Scientist: The target is the death domain of human receptor-interacting serine/threonine-protein kinase 1: TDKHLDPIRENLGKHWKNCARKLGFTQSQIDEIDHDYERDGLKEKVYQMLQKWVMREGIKGATVGKLAQALHQCSRIDLLSSLIYVS

The starting minibinder has 90 residues: NPPHLPKRDTLDILAVVGERLMEALRARGRPESADALEARLRRIRGEPDPSLRDMVDAASDASREVRAAGGRKAYNQSRAVIAIARRAAQ

Structure prediction before any mutation:
């Protein structure tokens, strides 16, 4: 749910593009997000990336497991504990 | 603290932690231990009703082996996740 994404949105940080690639976004799609939300700041870019992922995969496809795998692939398994803490 | 994820999601998170620990074991020259961990996790997940406690125990044992092999970063990355998942396993 959106509550599971809040810790990721807050903590993924400036290197969010690597995580986006591991979630299956092309460089072109990443550039579009970077450009479209330039004035809104880093947290909004990350939020929009995650929301687009959820919309692309659907509720059944956007699983915690797939997010965890992407976080592993971008060397951020440190964030996985925050996923267990949220309802 | 906060309520637990569904069991399936917690099992998936532990499988990812297991993958990280396998990677660390291989990097530290322990490919047989990584293979054993992989087989252990596969057996647990292959059950009709996989045991969350068994998954936590597997990850915990592997994390101690990773620490002993000098994989401090992987150990530190995994330890909080394993602890919280153990609470979820009750």
């Amino acid at each position: 749910t959106d509550k599971h994404l809040d810790p990721i949105r807050e903590n993924l940080g400036k290197h969010w593009k690597n995580c986006a690639r591991k979630l299956g976004f092309t460089q072109s799609q990443i550039d579009e997000i970077d450009h479209d939300y330039e004035r809104d700041g880093l947290k909004e870019k990350v939020y929009q990336m995650l929301q687009k992922w959820v919309m692309r995969e659907g509720i059944k496809g956007a699983t915690v497991g797939k997010l965890a795998q992407a976080l592993h692939q971008c060397s951020r398994i440190d964030l996985l504990s925050s996923l267990i803490y949220v309802s | 603290n906060p309520p637990h994820l569904p069991k399936r999601d917690t099992l998936d998170i532990l499988a990812v932690v297991g993958e990280r620990l396998m990677e660390a074991l291989r990097a530290r020259g322990r490919p047989e231990s990584a293979d054993a961990l992989e087989a252990r996790l596969r057996r647990i997940r292959g059950e009709p009703d996989p045991s969350l406690r068994d998954m936590v125990d597997a990850a915990s044992d592997a994390s101690r082996e990773v620490r002993a092999a000098g994989g401090r970063k992987a150990y530190n990355q995994s330890r909080a996740v394993i602890a919280i998942a153990r609470r979820a396993a009750q």

Where do they meet?

Colleague: On a mostly helical target surface. The binder's first helix sets I13 against target V64, L80, L83 and I84, and V16 against A68, Q69, H72 and L80. Its fourth helix and N-terminal loop also make contact. All structures and substitution effects here are computational predictions, not measurements.

Scientist: What does Q77N do? Binder Q77, in the fourth helix, rests against target I77.

Colleague: It is predicted to destabilize the complex greatly, and no reliable pose emerges. Asparagine keeps the amide but is one carbon shorter, so reach probably matters.

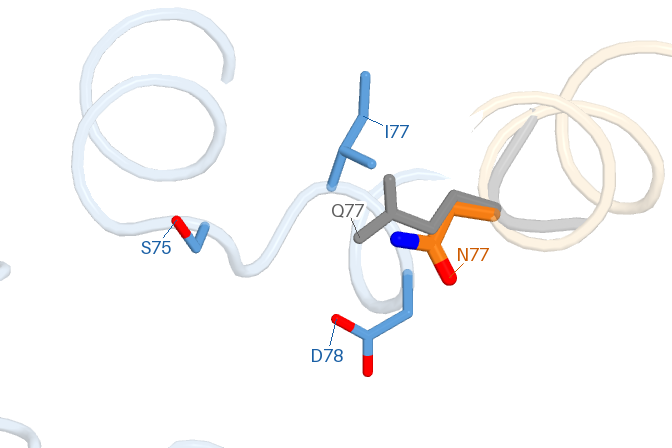
Q77N, with the old side chain gray, the new one orange, and target S75, I77 and D78 blue. Dashes in these pictures mark polar contacts in a single prediction; the text counts only contacts that most of the models share.

Scientist: And K73R, on the same helix? The lysine has no consistent target contact.

Colleague: This variant scores above the start and becomes the incumbent. Arginine just grazes target S75. Its broader charged group may reach the surface more easily, though so faint a contact explains little.

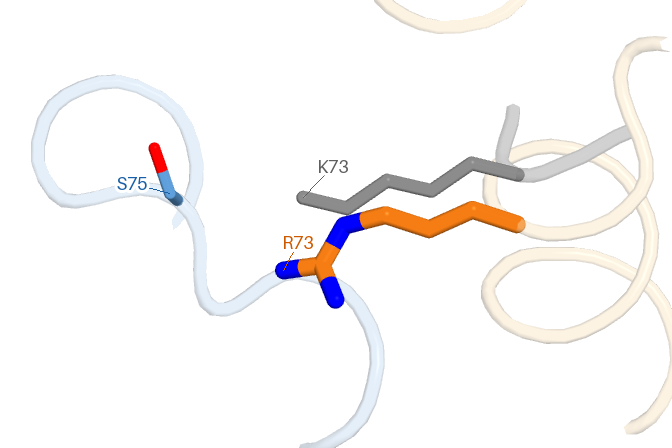
K73R beside target S75.

Scientist: Binder E19, in the first helix, hydrogen-bonds to target Q69. What about E19R?

Colleague: It scores about level, so glutamate stays. Arginine also bonds to Q69, whose neutral amide can donate or accept hydrogen bonds, which may explain why either charge serves.

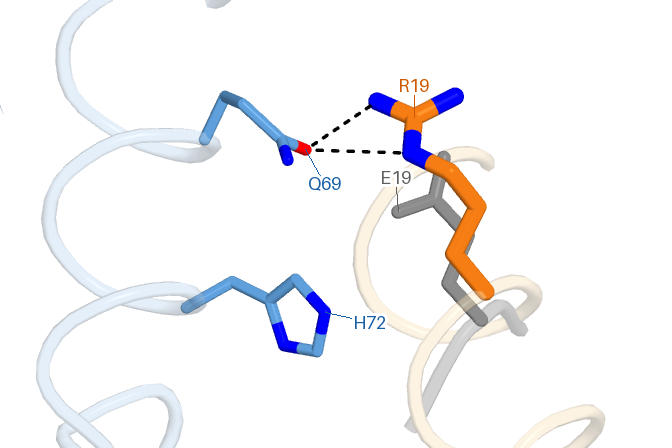
E19R with target Q69 and H72.

Scientist: Its neighbour R20 lies against target H72 and I77. How does R20S fare?

Colleague: Much like the incumbent, and it is not kept. Serine only brushes those residues, while binder N1 gains hydrogen bonds to target Y85 and S87, possibly offsetting the lost packing.

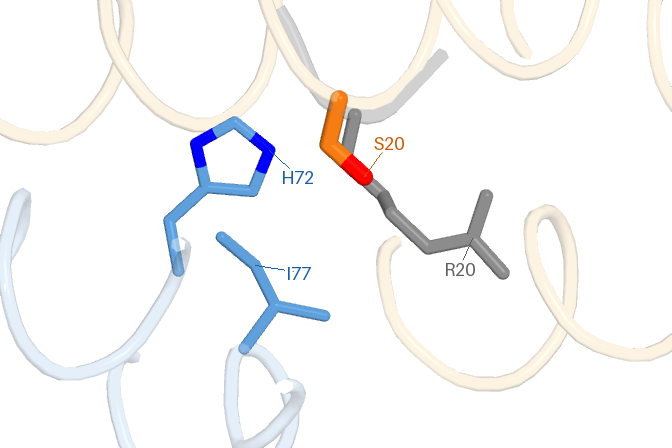
R20S with target H72 and I77.

Scientist: What about N1S? In the incumbent, that terminal asparagine has no regular partner.

Colleague: The substitution is predicted to stabilize the complex and joins K73R. Serine finds no regular partner either, so the contacts leave the gain unexplained.

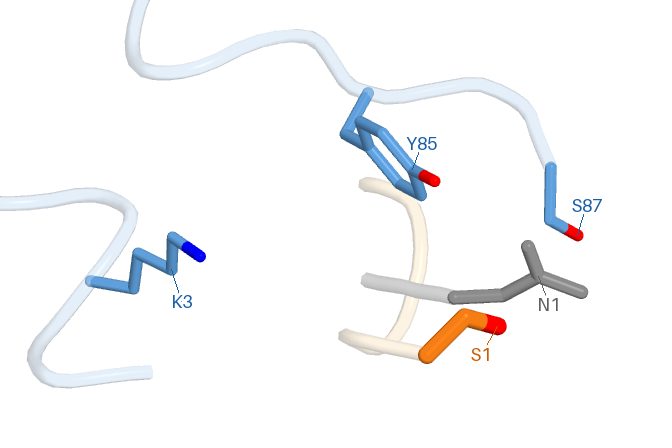
N1S with target K3, Y85 and S87.

Scientist: Binder A80, in the fourth helix, scarcely reaches target S81. What happens with A80L?

Colleague: The variant scores far below the incumbent. Leucine does settle against S81, but binder I84 loses its contact with that serine. The extra bulk probably disturbs how the helix sits.

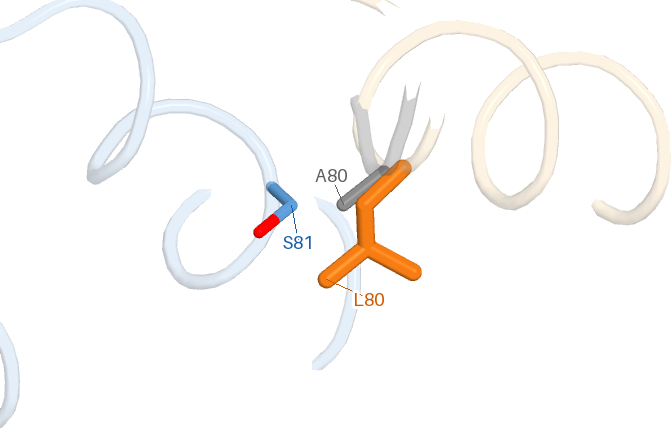
A80L beside target S81.

Scientist: And R20S with N1S in place? The arginine still leans on target H72 and I77.

Colleague: Again there is little predicted change, and R20 stays. Serine hardly meets either residue, while binder S1 and H4 gain hydrogen bonds to target S87. The loop may again be compensating.

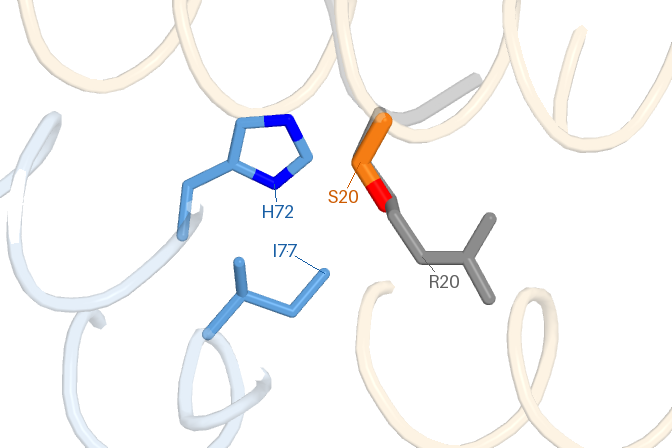
R20S in the N1S/K73R background, with target H72 and I77.

Scientist: Binder D9, in the first helix, contacts target V64. What does D9Y do?

Colleague: A large destabilization is predicted, with no trustworthy placement of the binder. A ring might seem a good partner for valine, but there may be too little room for it.

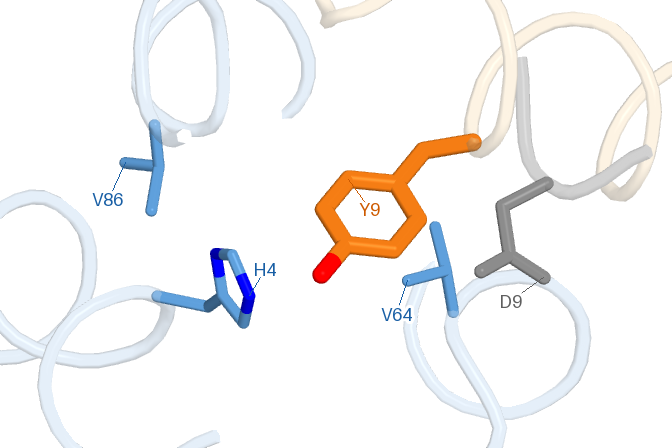
D9Y with target H4, V64 and V86.

Scientist: And V81Y? That fourth-helix valine sits against target L80 and S81.

Colleague: It scores far below the incumbent, and the binding arrangement becomes uncertain. Compact valine probably fits a tight space where tyrosine would push the helices apart.

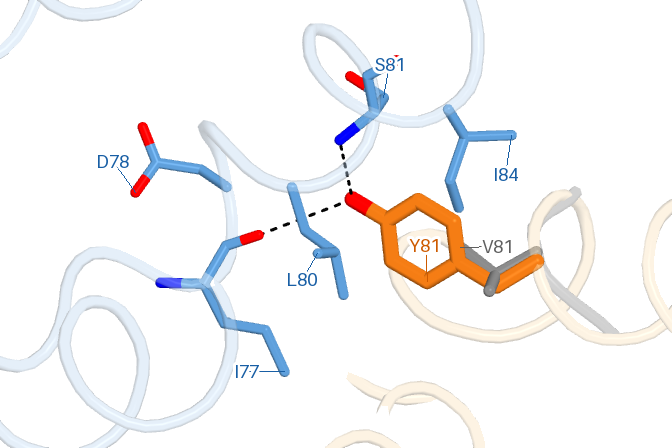
V81Y, with the old binder overlaid on the new pose, and target I77, D78, L80, S81 and I84.

Scientist: Binder E23, in the first helix, hydrogen-bonds to target H72. How does E23Q compare?

Colleague: They score about alike, so E23 remains. Glutamine only skims H72, while binder S1 and P2 gain contacts at the target's C-terminus. Either the bond contributes little or those contacts make up for it.

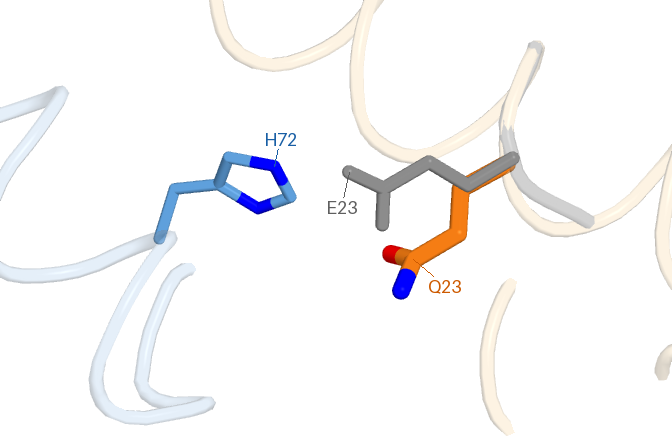
E23Q beside target H72.

Scientist: In the binder's loop, H4 lightly touches target Y85 and V86. What about H4P?

Colleague: It scores above the incumbent, which now becomes N1S/H4P/K73R. Proline itself only grazes Y85, but the backbone of binder P3 gains a hydrogen bond to target H4, and binder L5 meets target L83. Proline restricts the backbone, so it may help by positioning its neighbours.

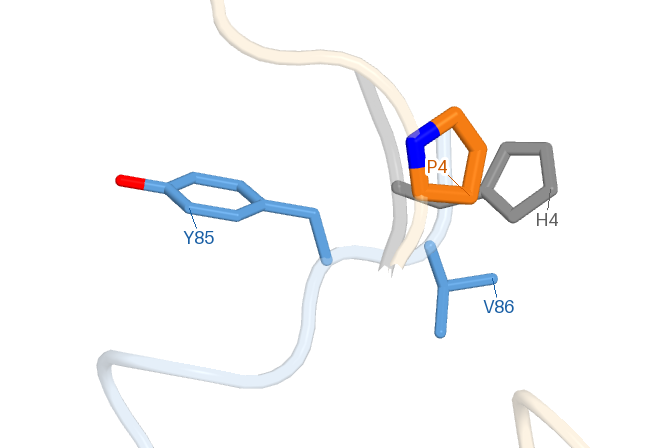
H4P with target Y85 and V86.

Scientist: What does R20V do, where binder arginine covers target H72 and I77?

Colleague: It is predicted to destabilize the complex. Valine keeps both contacts, and binder D9 gains hydrogen bonds to the target backbone, but binder P2, L5 and I13 lose target Y85, L83 and V64, respectively. Since serine is tolerated, losing charge or length is an unlikely sole cause. Valine's branching near the backbone may shift the helix.

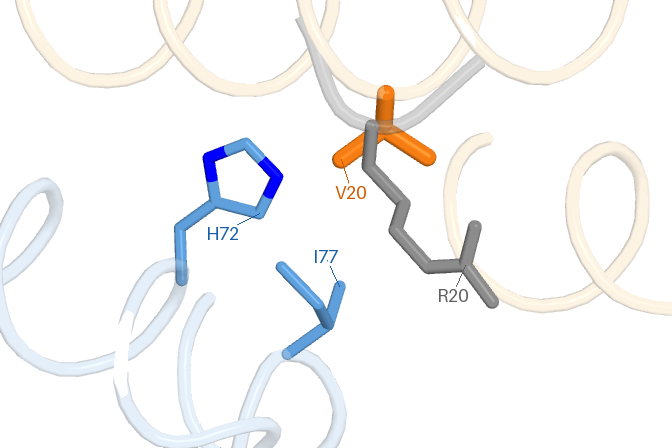
R20V with target H72 and I77.

Scientist: Binder I84, in the fourth helix, touches target S81 and the target's own I84. What about I84R?

Colleague: The prediction is a more stable complex, and I84R is carried forward. Arginine still lies against target I84 and now hydrogen-bonds to its backbone, while binder P4 settles onto target Y85. Arginine's long carbon stem probably preserves nonpolar contact while its tip reaches a carbonyl, a bond isoleucine's side chain cannot make.

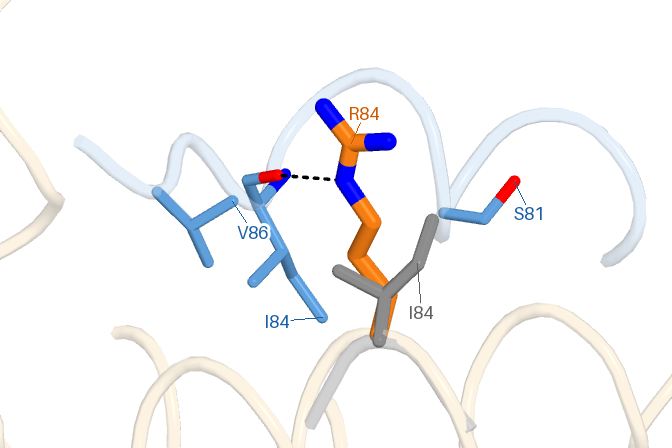
I84R with target S81, I84 and V86.

Scientist: How about V81H, replacing the valine against target L80 and S81?

Colleague: This variant scores far below the incumbent and yields no dependable pose. Histidine is smaller than tyrosine, yet both fare badly, suggesting that a rigid ring with polar atoms fits poorly here.

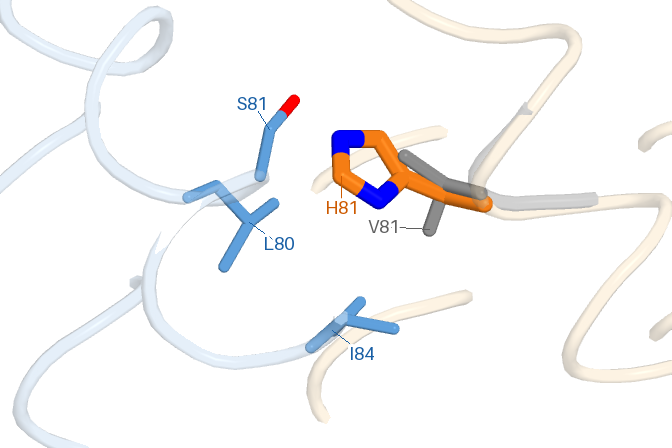
V81H with target L80, S81 and I84.

Scientist: Binder P3, in the loop, rests on target H4 and bonds to it through the backbone. What does P3Y do?

Colleague: Predicted stability hardly moves, and proline stays. Tyrosine makes only glancing contact with target K3, H4 and Y85, and binder P2 loses target K3 and H4. New hydrogen bonds from binder Q77 and R84 to the backbone of target S75 and S81, respectively, may balance this.

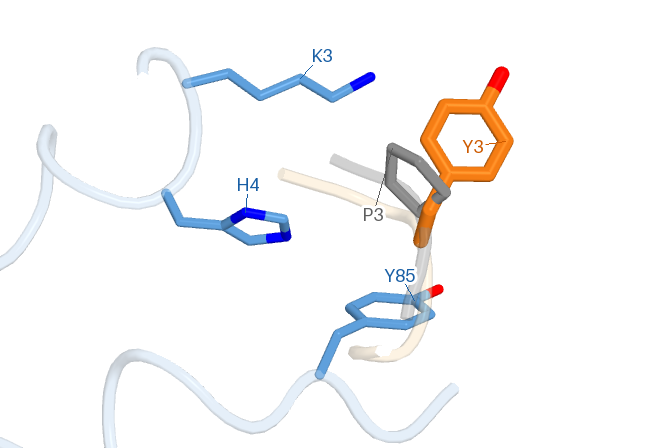
P3Y with target K3, H4 and Y85.

Scientist: And S1Y? The binder's terminal serine just brushes target Y85.

Colleague: It scores below the incumbent. Tyrosine lies against Y85, but binder P4 loses that contact and V16 loses target Q69, although binder Q77 gains a bond to the target backbone. The new ring may compete with P4 for the same surface.

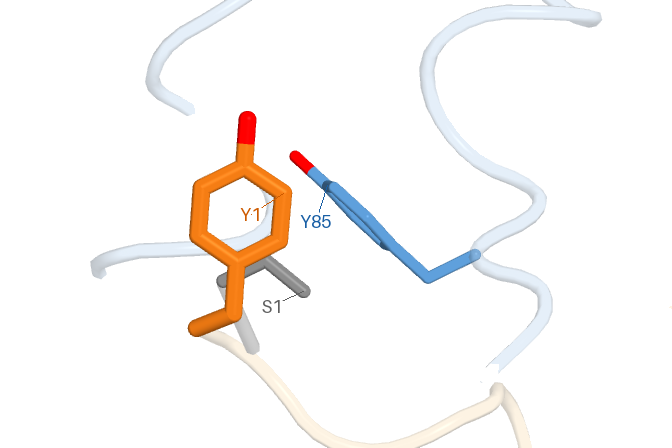
S1Y beside target Y85.

Scientist: Which design comes out best overall?

Colleague: N1S/H4P/K73R/I84R, which scores far above the start and has a confidently predicted interface: SPPPLPKRDTLDILAVVGERLMEALRARGRPESADALEARLRRIRGEPDPSLRDMVDAASDASREVRAAGGRRAYNQSRAVIARARRAAQ

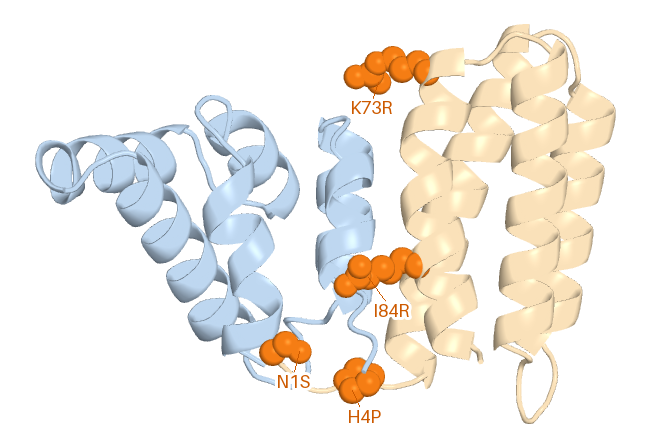
The whole final complex, with the target pale blue, the binder pale orange and the side chains of N1S/H4P/K73R/I84R as orange spheres.

Scientist: So what does this target want from a binder?

Colleague: The predictions favor an aliphatic centre: binder I13 and V16 on the patch around target V64, A68 and L80, and a compact V81 against target L80 and S81. The case for I13 and V16 rests on modelled contacts alone. Around that centre, they favor aspartate at binder position 9, glutamine's reach at 77, and arginine at 73 and 84, the latter combining packing with a bond to the target backbone. In the loop, they prefer serine at 1 and proline at 4.

Binder positions 3, 19 and 23 tolerate the substitutions tried, and 20 accepts arginine or serine better than valine. The predictions argue against rings at 81, tyrosine at 1 or 9, leucine at 80 and a shorter amide at 77. A larger side chain that gains a contact can cost its neighbours theirs, so each substitution is best judged across the whole interface.